Researcher: The target is a response regulator from Plastoroseomonas hellenica: MDKKAAVLVVEDEWPIAEMIAHILRRLGYEVLGEAPSVRVAMDMIDGGPDLALLDIQLGRETSYPVADELARRGIPFAFVTSYSRQDLPERFARCLLLSKPFGERALQGLLNELQQARLTGSAGA

The starting design is a 64-residue minibinder: MRRLRRRVARRARAYARKHGLRAAKRLLRRFIAFRGPLAGDPLIGEMLRVLVETFFEVRKELRQ

A model of the two together, with the target as the first chain:
Amino acid sequence: MDKKAAVLVVEDEWPIAEMIAHILRRLGYEVLGEAPSVRVAMDMIDGGPDLALLDIQLGRETSYPVADELARRGIPFAFVTSYSRQDLPERFARCLLLSKPFGERALQGLLNELQQARLTGSAGA
Amino acid sequence: MRRLRRRVARRARAYARKHGLRAAKRLLRRFIAFRGPLAGDPLIGEMLRVLVETFFEVRKELRQ
């Protein structure tokens, strides 16, 4: 039996983070944490997430430093955001991106892609 | 469900008292927009009800 992946959710608007966490748990994932800022997300990365979902805009800062650290550690991640792919820095042009708003099916598909990347040793960056 | 209601109510109250009702209204609007296709989910519907109820309670308290 395969163990469920632990997911870090990086989102500064707490009701949206709760909504994402609820869907993750219904899909069978463990929620490692809900980080509202880059600093908190960096601390939670040390807890060893298997996957991460990142909103880009976190108040006055972006999650790009978190994405860079996840890539450095080989942790698959995707952006879950209102931004379009064309708004991303070039270094993230190939990253998985899910547009808000989204349904459970779309989130499930994204997580399946991330889980495959983790199990084959490929990073989401 | 009961623990979710308590957690959401506590966070919503703290948020509205700390940031004001204008910010609480913006948060509610963004939550409704991001709900999108998930609007039929019973837990997400309960979150919305609790957010709305709590923000109205805080508004009443602040107007006293």

How does it sit?

Modeller: All structures and binding effects here are computed, not measured. The binder's first helix lies against the target's Trp14, with Arg7 and Arg11 forming salt bridges to the target's Glu18. Its second and third helices cover the target's Pro15 and Met19, and the loop between them meets the target's stretch from Pro101 to Glu104.

Researcher: What happens with glutamine in place of the binder's Phe34 and alanine in place of its Leu43?

Modeller: This mutant far outperforms the start in silico and becomes the running best. Gln34, on the second helix, keeps phenylalanine's contacts with the target's Ile16 and Met19, trades Lys100 for Pro101 and Phe102, and hydrogen-bonds to the Phe102 backbone. Ala43, on the third helix, still meets the target's His22. Either the new bond or the reduced bulk could be responsible.

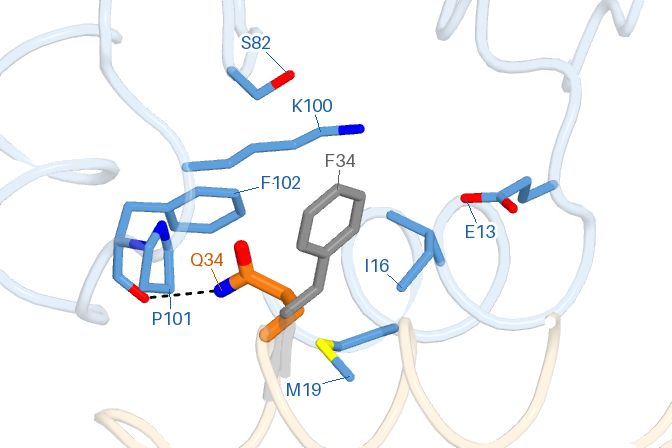
Glutamine (orange) in place of Phe34 (gray), with target residues including Ile16, Met19 and Phe102 in blue. Dashes in these pictures mark polar contacts in a single prediction; some don't hold up in repeat predictions, and the text doesn't count them.

Researcher: Building on that, methionine in place of Arg7 and leucine in place of Arg30?

Modeller: It ties in silico, so neither is kept. The new side chains still touch the target's Glu18 and Glu13, respectively, but cannot form the arginines' salt bridges. Removing a positive charge near the target's Arg25 may offset the loss.

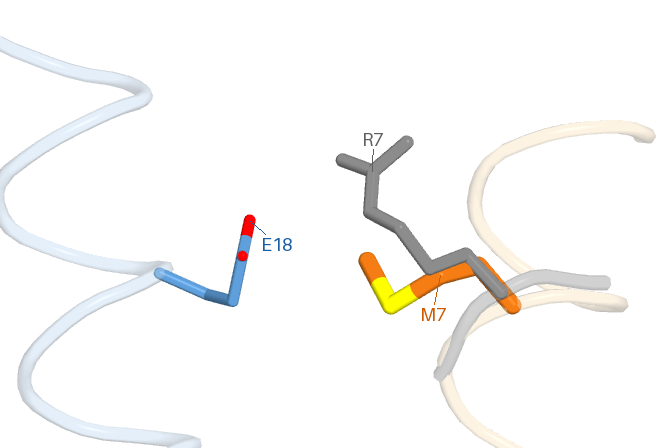
Methionine in place of Arg7, beside the target's Glu18.

Researcher: Tyrosine in place of Ala33, with histidine in place of Met47?

Modeller: That underperforms the running best in silico. Tyr33 rests on the target's Pro101, which alanine only grazes. On the third helix, His47 keeps the target's Glu18 but exchanges Met19 for Pro15. A polar ring may suit this largely nonpolar patch less than flexible methionine does.

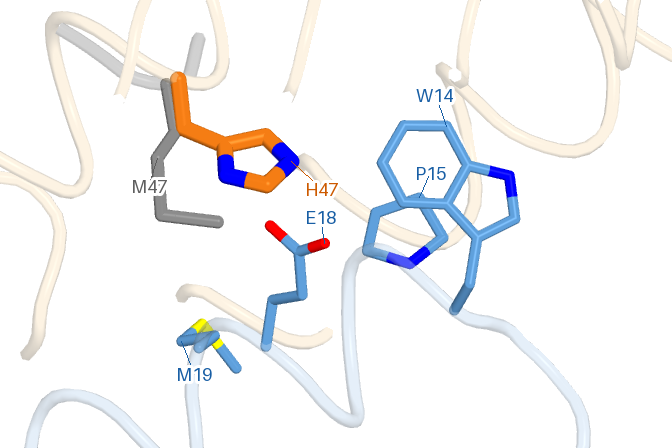
Histidine in place of Met47, near the target's Pro15, Glu18 and Met19.

Researcher: How about phenylalanine in place of Leu27 and glycine in place of Ala43?

Modeller: In silico, it underperforms by a wide margin. Phe27, on the second helix, adds the target's Glu13 to leucine's contacts with Trp14 and Pro15, while Gly43 nearly loses the target's His22. Glycine may loosen the third helix, or the ring may fit awkwardly.

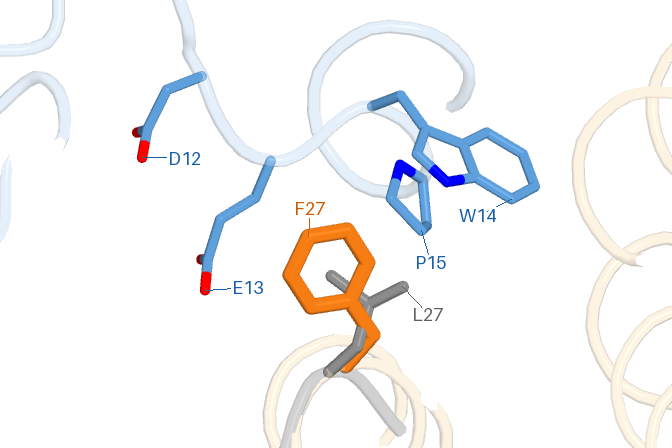
Phenylalanine in place of Leu27, by the target's Glu13, Trp14 and Pro15.

Researcher: And isoleucine in place of Phe31, with serine in place of Pro37?

Modeller: This mutant also underperforms heavily in silico. Ile31, on the second helix, reaches the same target residues as phenylalanine: Pro15, Ile16 and Met19. Ser37 only skims the target's Pro101 to Gly103, where proline sits snugly, so losing proline's fit and rigidity in the loop is a plausible cause.

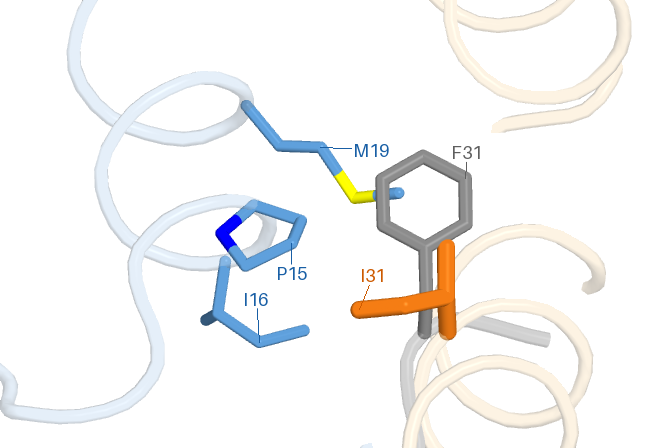
Isoleucine in place of Phe31, facing the target's Pro15, Ile16 and Met19.

Researcher: What about phenylalanine in place of both Val8 and Leu38?

Modeller: It comes out about level in silico and is not kept. Phe8 extends valine's reach from the target's Trp14 to Pro15 and Glu18. In the loop, Phe38 gives up the target's Met19 for Phe102. The larger rings seem tolerated together, without net benefit.

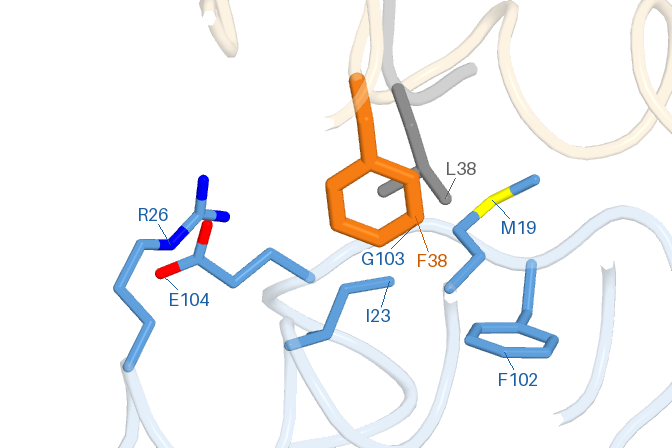
Phenylalanine in place of Leu38, among the target's Met19, Ile23 and Phe102.

Researcher: Valine in place of Phe31 and phenylalanine in place of Met47?

Modeller: The pair underperforms in silico. Val31 keeps the target's Pro15 but falls short of Ile16 and Met19. Phe47 adds the target's Trp14 and Pro15 to methionine's contacts, which may not make up for the space that valine leaves.

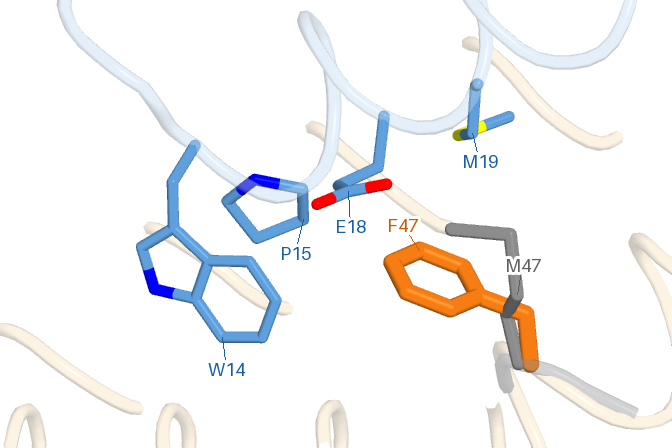
Phenylalanine in place of Met47, with the target's Trp14, Pro15, Glu18 and Met19.

Researcher: How does serine in place of Val8 fare with glutamine in place of Met47?

Modeller: It underperforms the running best in silico. Ser8 hardly reaches the target's Trp14, valine's partner. Gln47 replaces methionine's packing against the target's Glu18 and Met19 with hydrogen bonds to Glu18 and the Pro15 backbone. Polar groups must shed water to be buried, and these bonds may not repay that cost.

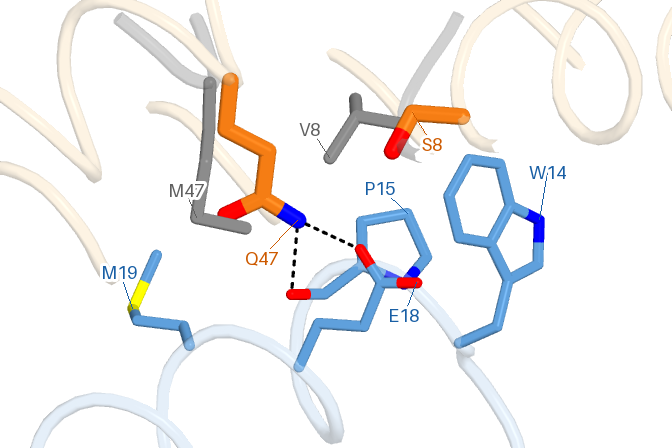
Glutamine in place of Met47 and serine in place of Val8, around the target's Trp14, Pro15 and Glu18.

Researcher: Tyrosine in place of Arg35 and phenylalanine in place of Leu51?

Modeller: This mutant outperforms the running best in silico, and both substitutions carry forward. On the second helix, arginine only brushes the target's Met19, whereas Tyr35 settles against Met19, Pro101 and Phe102. On the third, Phe51 covers the target's Pro15 and Glu18 as well as leucine's partner, Trp14. Broader aromatic coverage probably helps, although the binder's Pro37 loses the target's Pro101 and Gln34 loses its Ile16 contact.

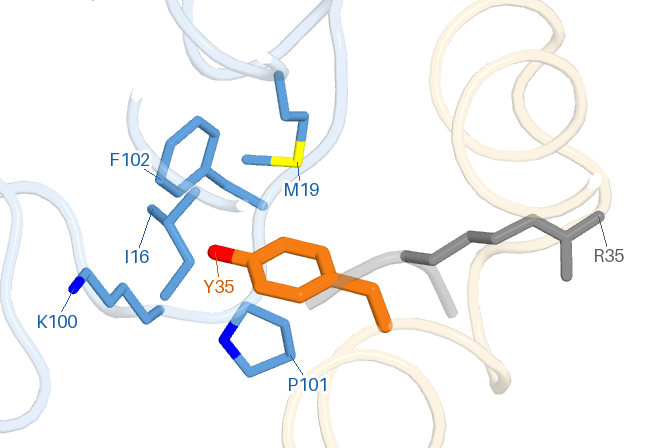
Tyrosine in place of Arg35, near the target's Met19, Pro101 and Phe102.

Researcher: From there, lysine in place of Arg11 and serine in place of Glu46?

Modeller: Little changes in silico, so the running best stays. Lys11 preserves arginine's contact with the target's Trp14 and its salt bridges to the target's Glu18 and Glu34. Ser46, on the third helix, loses glutamate's hydrogen bond to the target's His22 and salt bridge to Arg26, suggesting those are dispensable.

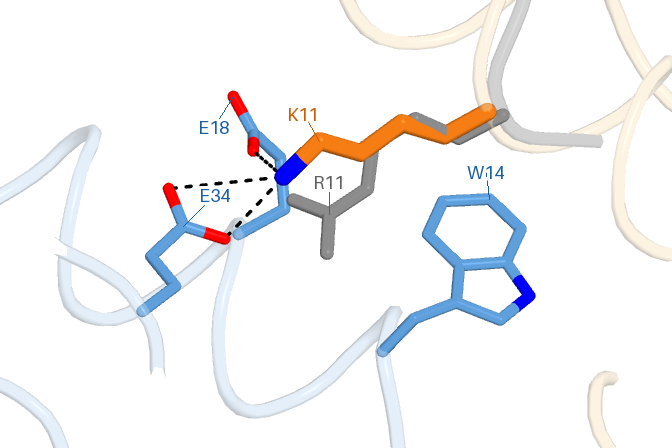
Lysine in place of Arg11, with the target's Trp14, Glu18 and Glu34.

Researcher: Glutamate in place of Arg7, plus asparagine in place of Pro42?

Modeller: It underperforms severely in silico. No reliable bound arrangement emerges, so there are no new contacts to interpret. Arg7 pairs with the target's Glu18, which glutamate could repel. Pro42 scarcely meets the target's Arg26, but may help shape the start of the third helix.

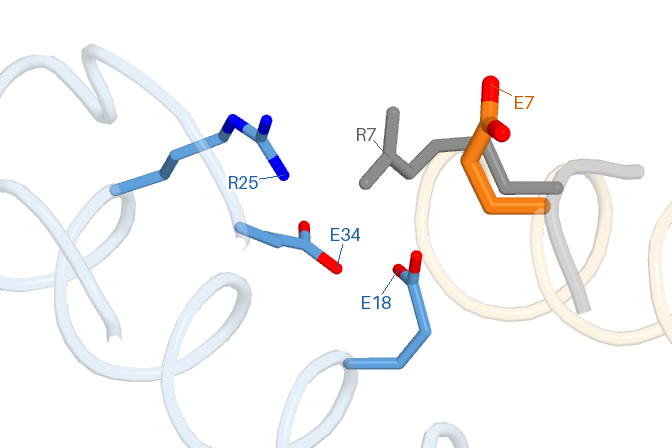
Glutamate in place of Arg7, with the target's Glu18, Arg25 and Glu34.

Researcher: What of tyrosine in place of Val8 and lysine in place of Arg30?

Modeller: In silico, this one underperforms. Tyr8 keeps the target's Trp14 but loses valine's contact with Glu18, while Lys30 retains the salt bridge to the target's Glu13. These modest shifts do not clearly explain the result.

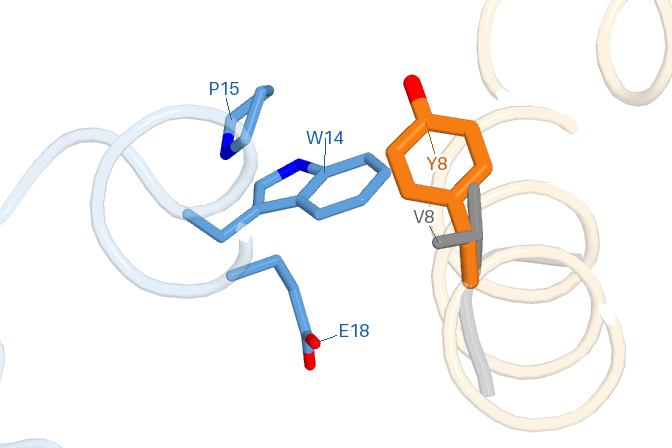
Tyrosine in place of Val8, beside the target's Trp14, Pro15 and Glu18.

Researcher: And leucine in place of both Ala43 and Phe51, as in the starting design?

Modeller: That greatly underperforms the running best in silico. Ala43 sits against the target's Ile23 and Arg26, whereas Leu43 lies on Met19, His22 and Ile23, and the binder's Phe31 loses Met19. Leu51 keeps only the target's Trp14. Crowding at 43 or thinner coverage at 51 could be the cause.

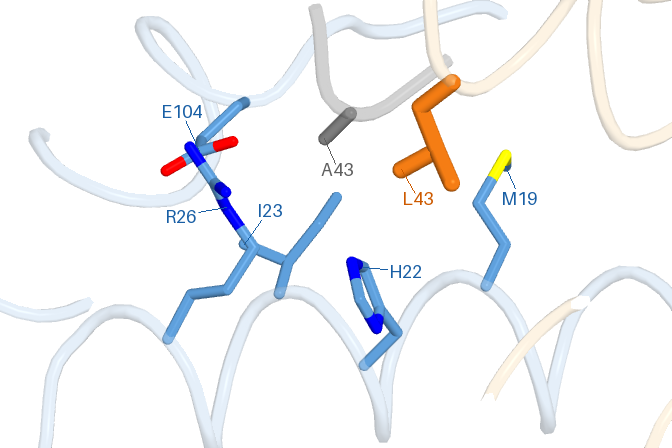
Leucine in place of Ala43, by the target's Met19, His22, Ile23 and Arg26.

Researcher: Isoleucine in place of Phe31, with leucine in place of Phe51?

Modeller: It roughly matches the running best in silico and is not adopted. Ile31 loses the target's Met19 but holds Pro15 and Ile16, and Leu51 loses the target's Glu18 but holds Trp14 and Pro15. This tolerance points to Leu43 and Ser37 as the likelier causes of their mutants' large losses, though the surrounding sequences differ.

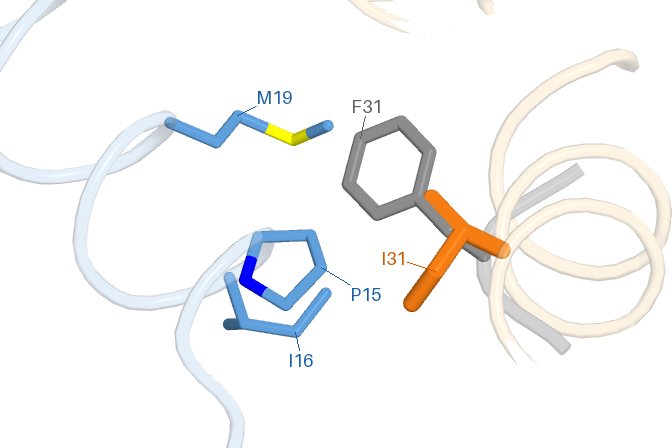
Isoleucine in place of Phe31, near the target's Pro15, Ile16 and Met19.

Researcher: How about glycine in place of Leu38 and arginine in place of Ala43?

Modeller: The mutant underperforms sharply in silico. Gly38 abandons leucine's contacts with the target's Pro101 and Phe102. Arg43 keeps alanine's partners and gains a salt bridge to the target's Glu104, but brings positive charge near the target's Arg26. Lost loop packing, bulk and repulsion may all contribute.

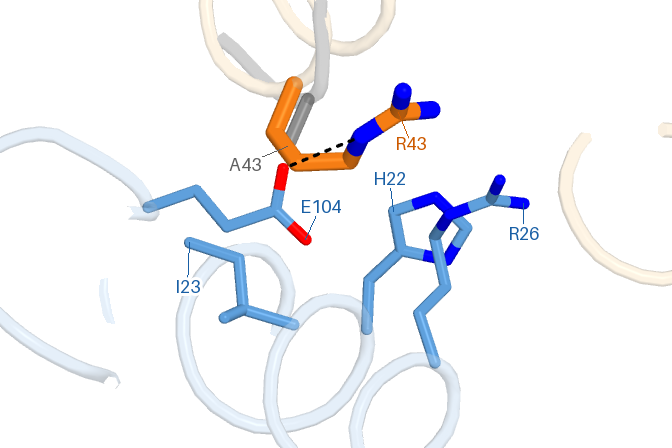
Arginine in place of Ala43, among the target's Ile23, Arg26 and Glu104.

Researcher: Arginine in place of Gln34 and leucine in place of Pro42?

Modeller: The result is about even in silico, and neither stays. Arg34 exchanges glutamine's contact with the target's Pro101 for a salt bridge to Glu13 and a hydrogen bond to Ser82, perhaps offset by repulsion from the target's Lys100. Leu42, like proline, only grazes the target's Arg26.

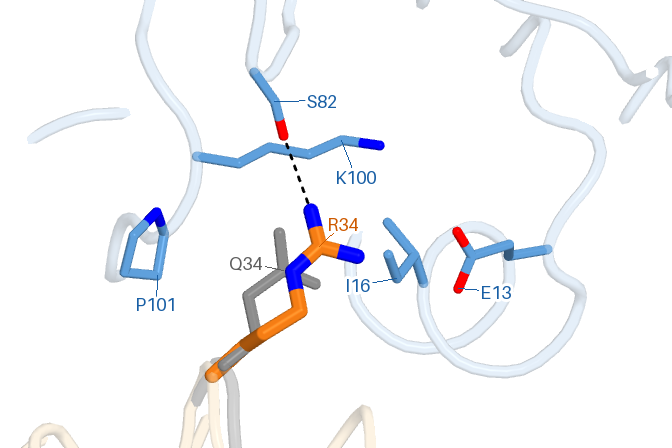
Arginine in place of Gln34, with the target's Glu13, Ser82 and Lys100.

Researcher: What happens with tryptophan in place of Arg11 and valine in place of Leu38?

Modeller: It underperforms by a large margin in silico. Trp11 lies against the target's Trp14 and Pro15 but forfeits the salt bridges to Glu18 and Glu34, and the binder's Ala12 and Tyr15 lose Trp14. The shorter Val38 keeps the target's Pro101 but misses Phe102. Either substitution could account for the drop.

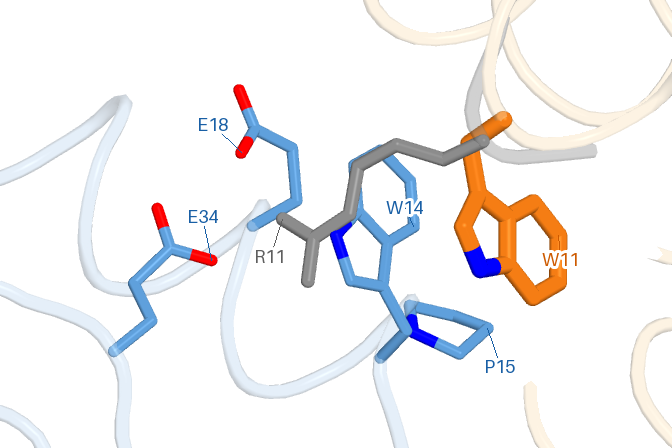
Tryptophan in place of Arg11, beside the target's Trp14, Pro15, Glu18 and Glu34.

Researcher: Which design is best overall?

Modeller: The one with glutamine in place of Phe34, tyrosine in place of Arg35, alanine in place of Leu43 and phenylalanine in place of Leu51. It far outperforms the start in silico, and its interface is predicted with confidence. Its sequence is: MRRLRRRVARRARAYARKHGLRAAKRLLRRFIAQYGPLAGDPAIGEMLRVFVETFFEVRKELRQ

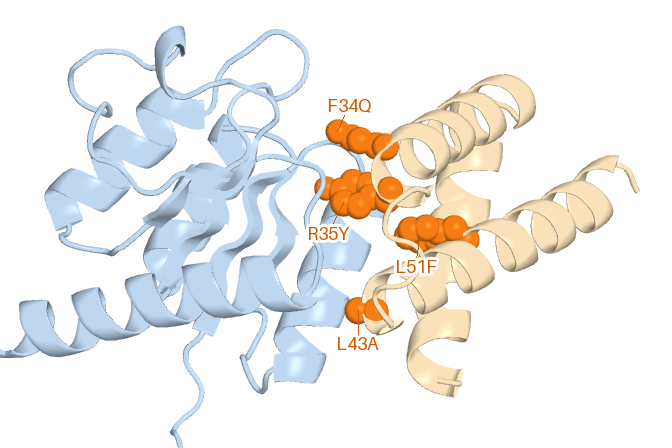
The final complex, with the target pale blue, the binder pale orange and the side chains that differ from the start as orange spheres.

Researcher: So what does this target want from a binder?

Modeller: The predictions favor nonpolar cover over the target's Trp14, Pro15, Met19, Pro101 and Phe102. On the binder, that means valine or phenylalanine at 8, phenylalanine or possibly isoleucine at 31, tyrosine at 35, methionine at 47, and phenylalanine or leucine at 51. The loop does best with proline at 37 and a large hydrophobic residue at 38. Position 11 favors a positive charge facing the target's Glu18 and Glu34, binder position 34 accepts glutamine or arginine, and 43 favors small, helix-forming alanine.

They disfavor glutamate at 7, valine at 31, polar residues at 47, shortened side chains at 38, and either glycine or bulk at 43. Because the substitutions come in pairs, each of these single-position preferences remains an inference.